# Designing a minibinder for a DM13 domain-containing protein

A tyrosine in a loop of the target, a DM13 domain-containing protein, sits among side chains from a helix and a strand of an 88-residue minibinder. Another binder strand pairs with an extended stretch near the target's N-terminus.

Target sequence: MKNLSSFAAALILMGIATTTAPHAAYAQNKPMNDHMGQLQMMELGKTGKFKGVEVNGGFATLYKMDNKFHLKWSDDFKIPGTPAPSWQVVDAQGNTYLLQQLKIAGDKQNRDIVLPSYIKSVAKVQIWCSFAEVNLGEASFAKAMTLAR

Starting binder: SIQRELERAVAAAIEELRRRFRELLRRRRAAGLNGPLKITIPVRIRVEAGDEVRNVRLKQTFPFDDVDDAEEHEDEVLRDIAQLLLAQ

Computed backbone of the complex, before any changes:
């Protein structure tokens, strides 16, 4: 007896809205990595240490590799014990972008993520808890990083 | 299965969001409002299969330099929304 005995229902509530927004532009920081040819990566900057209600210590590094921008946490970063913490970034204009969860099934982690191409700058990195809808901790770059391609 | 039903619901939501996204941009072009914009997308999905229930939700705002920039990123935005919904 195939799918005929299955019963399922879905309720989908969605919207879309827009506002007019001003432009902002930022200069890109100079990369520091001399091993680009071997690893094909260019470090663009590091945040300060994470500070917050659940996340303190560690930092995030922004780097470019294979024409994609990456964000990764430092070796001393500790994933908070709260349910479903996620990467989140704040751009130079204050817009937030929810990104991947820090943990994957099977004890794997999203330590290194690729930033979507529609993110044009990053000023802060946040660790967000979607369950409690709270910022667990954040770290800032010294200046907002423009993601030039 | 509840996961399969969620996948079907997310796919349906993404196709409806694609239609709305395109219509929004079409209206802004027709009104001559081609400059910078922010697009906010709230989604809530509840699926039931037998005695199982899943609820997923997302609200995300996407700034774009202009209507062409938004149109260029339509597929990536919707793909990312789908992945974020399915990862919950």
């Amino acid at each position: 007896m195939k799918n005929l005995s299955s019963f399922a229902a879905a309720l989908i509530l969605m919207g879309i809205a827009t506002t007019t927004a001003p432009h902002a532009a930022y200069a890109q920081n100079k990369p520091m990595n001399d091993h680009m040819g071997q690893l094909q990566m260019m470090e663009l900057g590091k945040t300060g240490k994470f500070k917050g209600v659940e996340v303190n210590g560690g930092f995030a590094t922004l780097y470019k590799m294979d024409n994609k921008f990456h964000l990764k946490w430092s070796d001393d970063f500790k994933i908070p014990g709260t349910p479903a913490p996620s990467w989140q970034v704040v751009d130079a204009q204050g817009n937030t972008y929810l990104l991947q969860q820090l943990k994957i099934a099977g004890d794997k982690q999203n330590r290194d993520i690729v930033l979507p191409s529609y993110i044009k700058s990053v000023a802060k990195v946040q660790i967000w808890c979607s369950f409690a809808e709270v910022n667990l901790g954040e770290a800032s770059f010294a200046k907002a990083m423009t993601l030039a391609r | 299965s509840i996961q399969r039903e969620l996948e079907r619901a997310v796919a349906a939501a993404i196709e409806e969001l694609r239609r709305r996204f395109r219509e929004l941009l079409r209206r802004r072009r027709a009104a001559g409002l081609n400059g910078p914009l922010k697009i906010t997308i709230p989604v809530r999905i509840r699926v039931e299969a037998g005695d199982e229930v899943r609820n997923v939700r997302l609200k995300q705002t996407f700034p774009f330099d202009d209507v062409d920039d938004a149109e260029e990123h339509e597929d990536e935005v919707l793909r990312d929304i789908a992945q974020l919904l399915l990862a919950q």

All structures and binding changes here are computed predictions, not laboratory observations. Each step makes replacements in the running best, which at first is the starting binder.

## Step 1: phenylalanine 21 to tryptophan, phenylalanine 62 to tyrosine

Q: Binder Phe21, in helix 1, rests on target Ile16, and binder Phe62, in strand 2, on target Tyr118. Assume both replacements are made. Is binding predicted to drop?

A: No, it is predicted to rise, and both carry forward. The new rings keep the same partners, while binder Gln60 loses its hydrogen bond to the backbone of target Leu98. Larger aromatics may fill these spaces better, though neither can be credited alone.

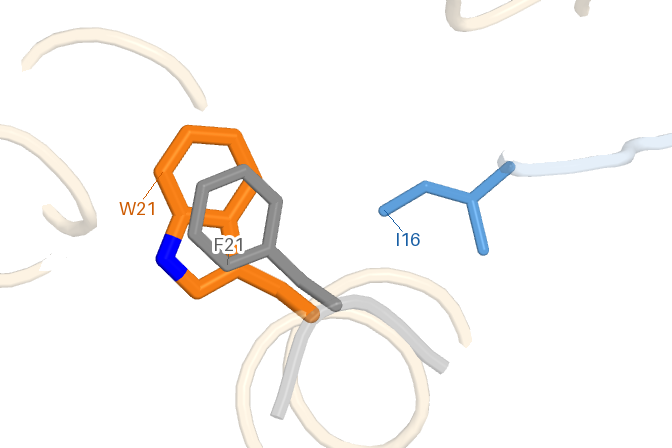
Phenylalanine 21 to tryptophan, with the old side chain gray, the new one orange and target Ile16 blue. Only one of the repeated predictions is pictured each time, with dashes for its possible hydrogen bonds; the text counts only contacts that most of the models share.

## Step 2: proline 36 to glycine, isoleucine 39 to phenylalanine

Q: The binder's loop residue Pro36 touches target Ala21 and His23, and its Ile39, in strand 1, meets target Ile16. Should I prioritize these replacements?

A: No, predicted binding falls. Gly36 keeps only a backbone hydrogen bond to target Ala21, while Phe39 reaches target Ile16 and Thr18. Glycine may loosen the loop, or the bulky ring may displace neighbouring side chains.

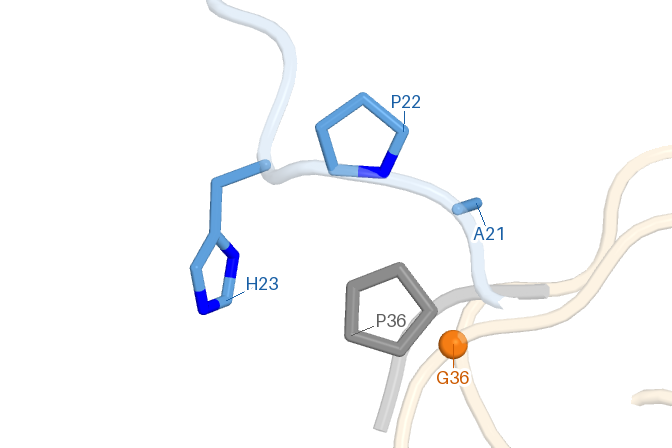
Proline 36 to glycine, beside target Ala21, Pro22 and His23.

## Step 3: phenylalanine 64 to aspartate, glutamine 88 to alanine

Q: Binder Phe64, in strand 2, only grazes target Tyr118, as the binder's terminal Gln88 does target Gln101. What is the expected outcome relative to the running best?

A: Binding is likely much impaired, and the binder cannot be placed reliably. Such light contacts hardly explain this, but Phe64 may support the binder's own core, where a charge would be costly.

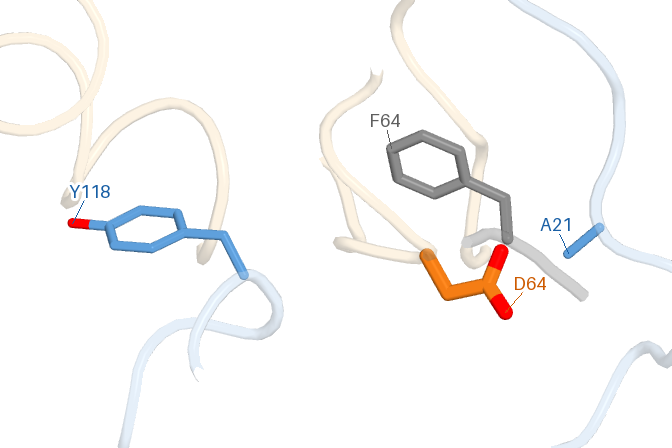
Phenylalanine 64 to aspartate, with target Ala21 and Tyr118.

## Step 4: proline 36 to tyrosine, aspartate 65 to serine

Q: In the binder's loops, Pro36 lies against target Ala21 and His23, and Asp65 brushes target Lys120. How would binding shift with these replacements?

A: It is predicted to stay about level, and neither is kept. Tyr36 holds target His23 but loses Ala21, and Ser65 finds no lasting partner. One ring may partly substitute for another against the histidine.

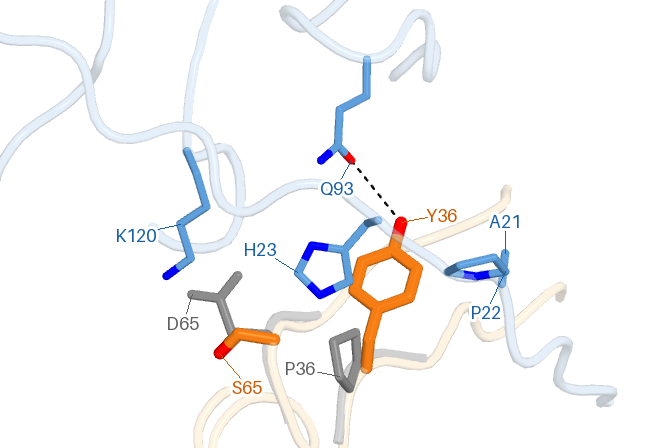
Proline 36 to tyrosine and aspartate 65 to serine, with target Ala21, His23 and Lys120.

## Step 5: leucine 37 to lysine, glutamate 76 to serine

Q: Binder Leu37, in strand 1, skims target Thr18 through Ala21. Binder Glu76, in helix 2, lies against target Pro116, Ser117 and Tyr118, hydrogen-bonding to the serine's side chain and backbone. What is the likely effect of replacing both?

A: A large predicted loss, with no dependable bound structure. Ser76 is probably too short to reproduce glutamate's bonds, though the charge on Lys37 may also hurt.

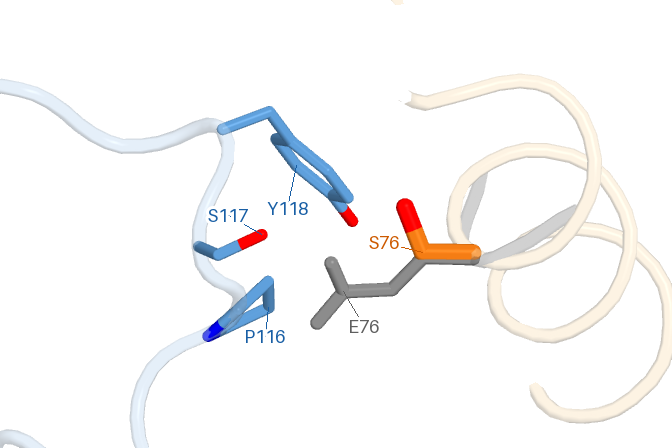
Glutamate 76 to serine, overlaid on the earlier pose, with target Pro116, Ser117 and Tyr118.

## Step 6: proline 42 to isoleucine, phenylalanine 64 to arginine

Q: Binder Pro42, in strand 1, sits on target Gly15 and shares a backbone hydrogen bond with it. Binder Phe64 grazes target Tyr118. With both replaced, is binding predicted to drop?

A: Yes, sharply, and no trustworthy complex emerges. Another charge at binder position 64 fits the idea of a disturbed core, but losing the proline could also upset strand pairing.

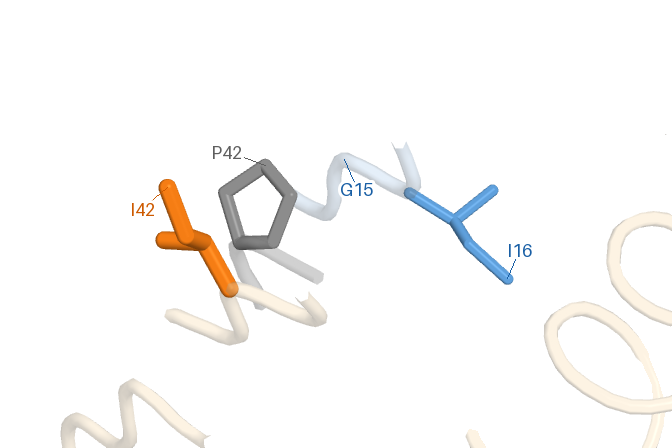
Proline 42 to isoleucine, beside target Gly15 and Ile16.

## Step 7: arginine 20 to glutamine

Q: Binder Arg20, in helix 1, hydrogen-bonds to the backbone of target Met14 and leans on target Ile16. Does this replacement deserve priority?

A: Yes, predicted binding rises, and Gln20 joins the running best. It only brushes target Met14, and contacts disappear elsewhere, including binder Ala9 with target Ile12. The contacts do not explain the gain; perhaps a neutral side chain suits this hydrophobic stretch better.

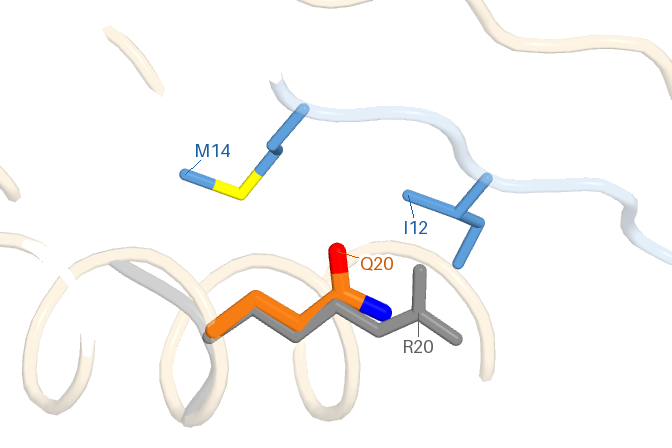
Arginine 20 to glutamine, the old binder overlaid on the new pose, with target Ile12 and Met14.

## Step 8: lysine 38 to arginine, isoleucine 39 to valine

Q: In binder strand 1, Lys38 now hydrogen-bonds to target Asn95, and Ile39 has no stable target partner. How is this variant expected to compare with the running best?

A: It is likely comparable, and is not kept. Arg38 retains that bond, pairs with the backbone of target Thr19 and touches target Ala21, while Val39 meets target Thr18. Both replacements conserve their chemistry, which may explain why little changes despite the added contacts.

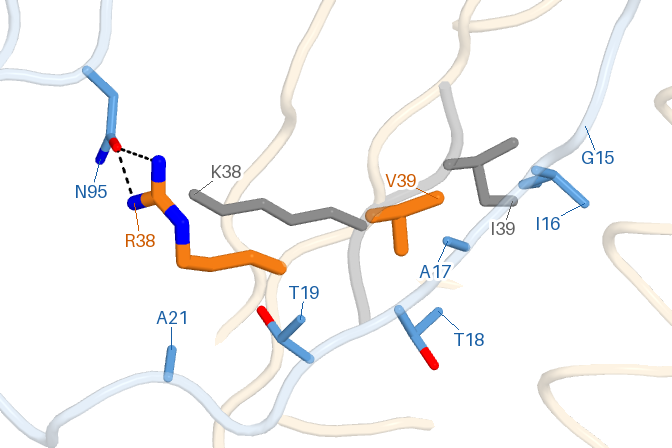
Lysine 38 to arginine and isoleucine 39 to valine, with target Thr18, Thr19, Ala21 and Asn95.

## Step 9: alanine 49 to isoleucine, glutamine 60 to tyrosine

Q: Binder Ala49, in strand 1, just reaches target Ser5, and binder Gln60, in strand 2, skims target Leu98. How would binding shift if the binder took on both replacements?

A: It is predicted to weaken greatly. Ile49 settles against target Phe7 and Tyr60 against target Leu98, but binder Leu17 leaves target Met14, whose backbone now bonds to binder Pro42. The added bulk may push the paired strands out of alignment.

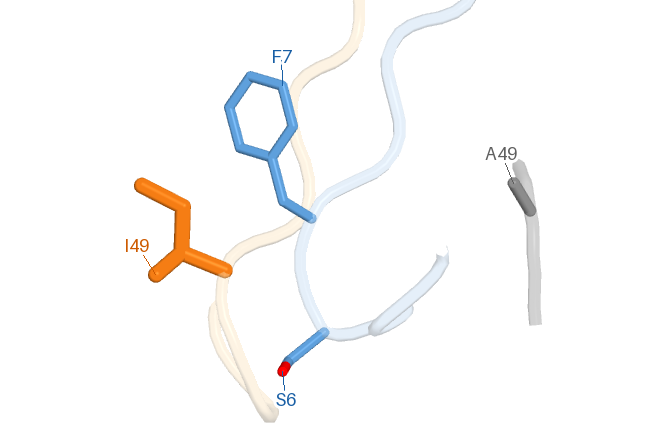
Alanine 49 to isoleucine, the old binder overlaid on the new pose, with target Ser6 and Phe7.

## Step 10: proline 36 to serine, arginine 44 to lysine

Q: Binder Pro36 rests on target His23, and binder Arg44, in strand 1, lightly touches target Leu11. What are these replacements likely to do?

A: They bring a predicted loss in binding. Ser36 gives up the histidine for a hydrogen bond to the backbone of target Ala21, and Lys44 gains packing and a backbone bond with target Leu13. These may not repay the loss of proline's rigid ring.

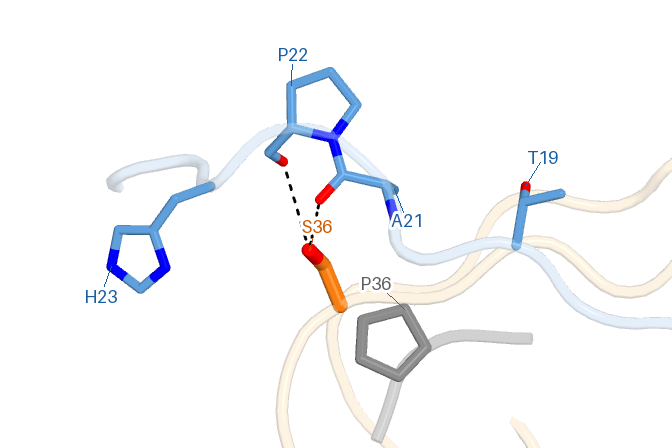
Proline 36 to serine, near target Thr19, Ala21 and His23.

## Step 11: glutamate 48 to alanine, glutamate 76 to aspartate

Q: Binder Glu48, in strand 1, grazes target Ser5 and Phe7, while binder Glu76 grips target Pro116 through Tyr118. Suppose both are shortened. Is binding predicted to drop?

A: Yes, it is. Ala48 pairs with the backbone of target Ala9. Asp76 still reaches the side chains of target Ser117 and Tyr118, but loses Pro116 and the serine's backbone. Length, as well as charge, probably matters here.

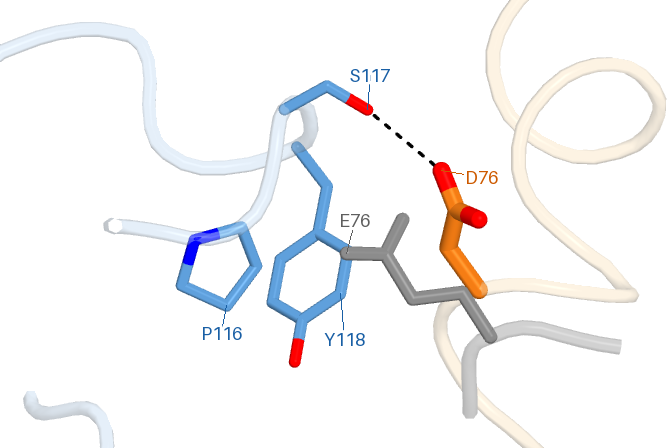
Glutamate 76 to aspartate, with target Pro116, Ser117 and Tyr118.

## Step 12: glutamate 76 to arginine

Q: Binder Glu76 hydrogen-bonds to target Ser117 and touches the residues on either side. Should I put this replacement high on my list?

A: No, predicted binding falls steeply, and the binder's placement becomes uncertain. This replacement isolates position 76. Arginine is longer, positive and a hydrogen-bond donor, so it probably cannot serve a loop that suits an acceptor.

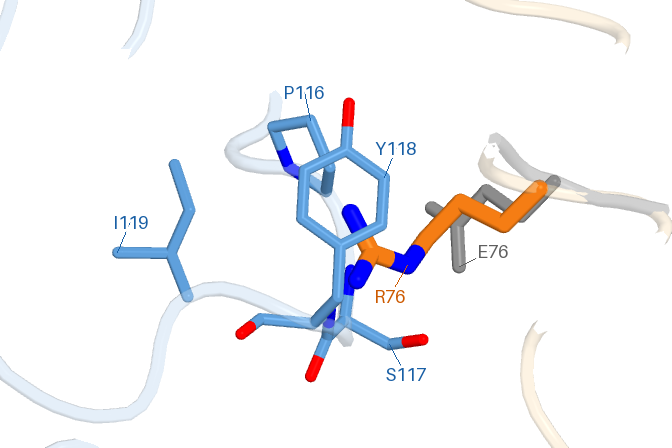
Glutamate 76 to arginine, overlaid on the earlier pose, with target Pro116 through Ile119.

## Step 13: proline 36 to lysine, tyrosine 62 to phenylalanine

Q: Binder Pro36 contacts target His23, and binder Tyr62 contacts target Tyr118. What outcome is expected against the running best?

A: Binding is likely impaired. Lys36 merely skims the stretch around target His23. Phe62 stays on target Tyr118, and binder Gln60 regains its bond to target Leu98. The cost may come from losing the loop's ring, the tyrosine hydroxyl, or both.

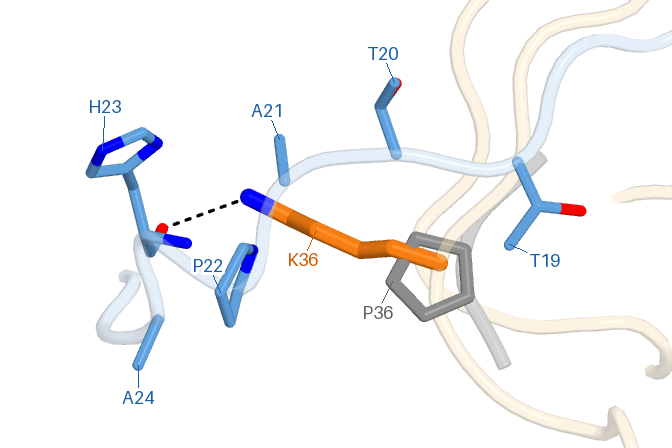
Proline 36 to lysine, alongside target Thr19 through Ala24.

## Step 14: isoleucine 45 to glycine, alanine 87 to leucine

Q: Binder Ile45, in strand 1, has no persistent target contact. The backbone of binder Ala87, in helix 2, hydrogen-bonds to target Gln101. Which way would these replacements move binding?

A: It is expected to weaken. Leu87 keeps the bond and Gly45 gains no partner, while binder Leu17 loses target Met14. Glycine favors strands far less than isoleucine does, so the strand may slacken.

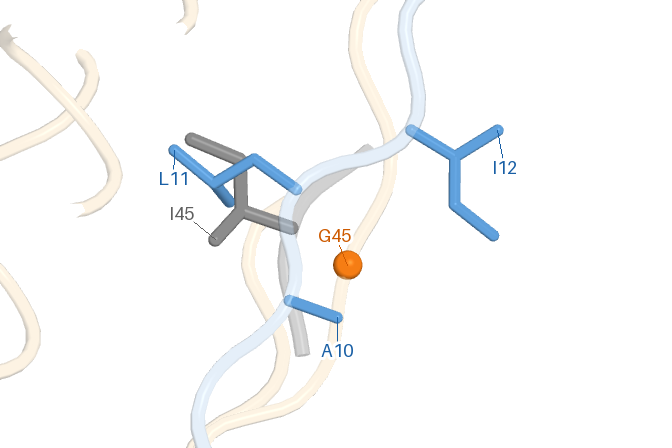
Isoleucine 45 to glycine, the old binder overlaid on the new pose, with target Ala10, Leu11 and Ile12.

## Step 15: histidine 73 to threonine, valine 77 to threonine

Q: In binder helix 2, His73 and Val77 both press against target Tyr118, and the histidine hydrogen-bonds to target Ser117. What is the likely effect of threonine at both?

A: A large predicted loss, leaving no reliable binding arrangement. Threonine lacks histidine's reach and is more polar than valine, so either replacement could spoil the tyrosine's surroundings.

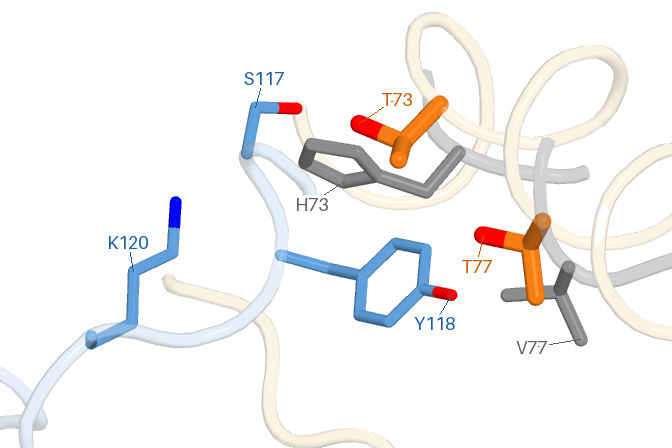
Histidine 73 to threonine and valine 77 to threonine, with target Ser117, Tyr118 and Lys120.

## Step 16: leucine 17 to phenylalanine, lysine 38 to glutamate

Q: Binder Leu17, in helix 1, lies on target Met14, and binder Lys38 bonds to target Asn95. If both are replaced, is binding predicted to drop?

A: No, it is predicted to stay about level, and neither is kept. Phe17 moves to target Leu13, Glu38 only brushes target Asn95, and binder Pro36 slips off target His23. The lost contacts seem dispensable here, or the new packing offsets them.

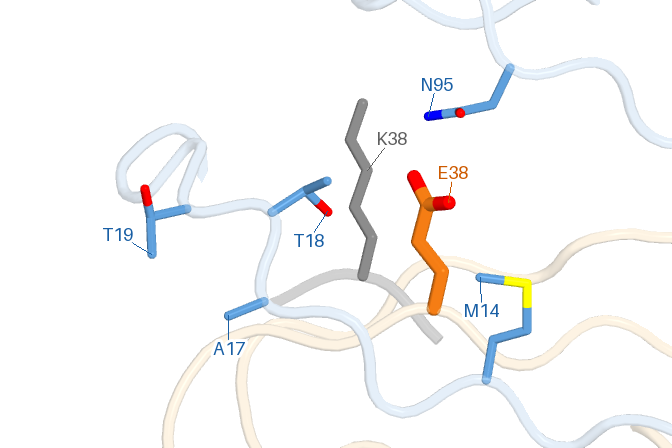
Lysine 38 to glutamate, near target Thr18, Thr19 and Asn95.

## Step 17: alanine 9 to glutamine, leucine 33 to glutamate

Q: Neither binder Ala9, in helix 1, nor binder Leu33, in a loop, now touches the target consistently. Should I prioritize making this variant?

A: Yes, predicted binding rises greatly, and both replacements are kept. Gln9 reaches target Ala10, while Glu33 has no steady partner. The longer glutamine may add useful packing, and glutamate may suit a solvent-facing loop, but the contacts alone hardly explain so large a gain.

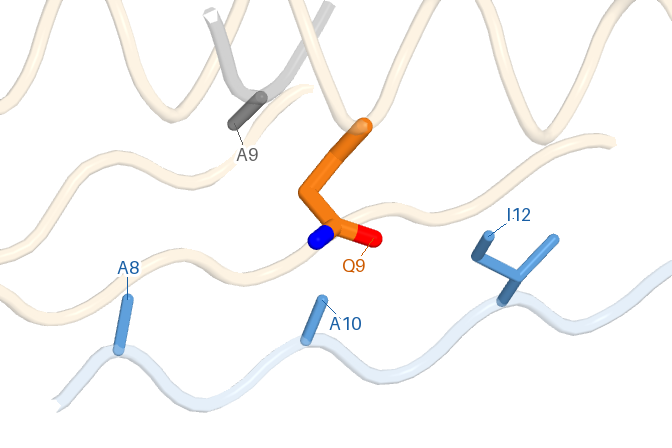
Alanine 9 to glutamine, with target Ala8, Ala10 and Ile12.

## The resulting design

The overall best comes from step 17. It carries Gln9, Gln20, Trp21, Glu33 and Tyr62, and is predicted to bind far better than the start.

Final binder: SIQRELERQVAAAIEELRRQWRELLRRRRAAGENGPLKITIPVRIRVEAGDEVRNVRLKQTYPFDDVDDAEEHEDEVLRDIAQLLLAQ

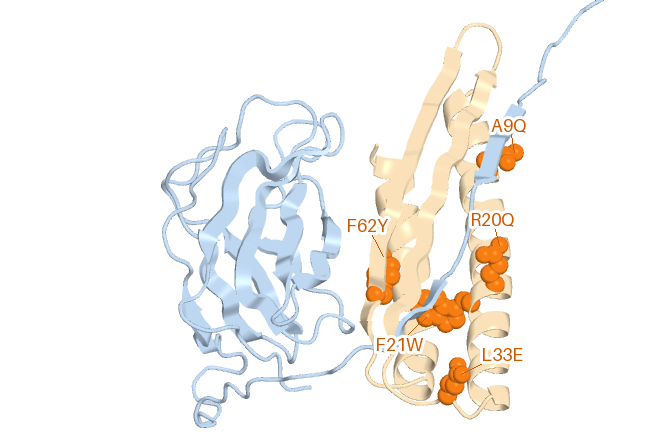
The final complex, target pale blue and binder pale orange, with side chains that differ from the start as orange spheres.

## What this target wants

The predictions favor a close fit around target Ser117 and Tyr118. Binder Glu76 has the clearest support, apparently for both its reach and its ability to accept hydrogen bonds. The binder's His73, nonpolar Val77, aromatic Tyr62 and untested Asp80 complete that patch.

Along target Ala9 through Thr19, they favor backbone pairing with an intact binder strand 1. Beside it, the best helix 1 offers glutamine at 9 and 20, a hydrophobic residue at 17 and a large aromatic at 21, followed by glutamate at loop position 33.

They disfavor shortening binder Glu76 or reversing its charge. On the less certain evidence of paired replacements, they also disfavor a charge at binder position 64, glycine at 45, added bulk at 49 and 60, threonines at 73 and 77, and ringless residues at 36. Extra contacts alone do not reliably improve predicted binding.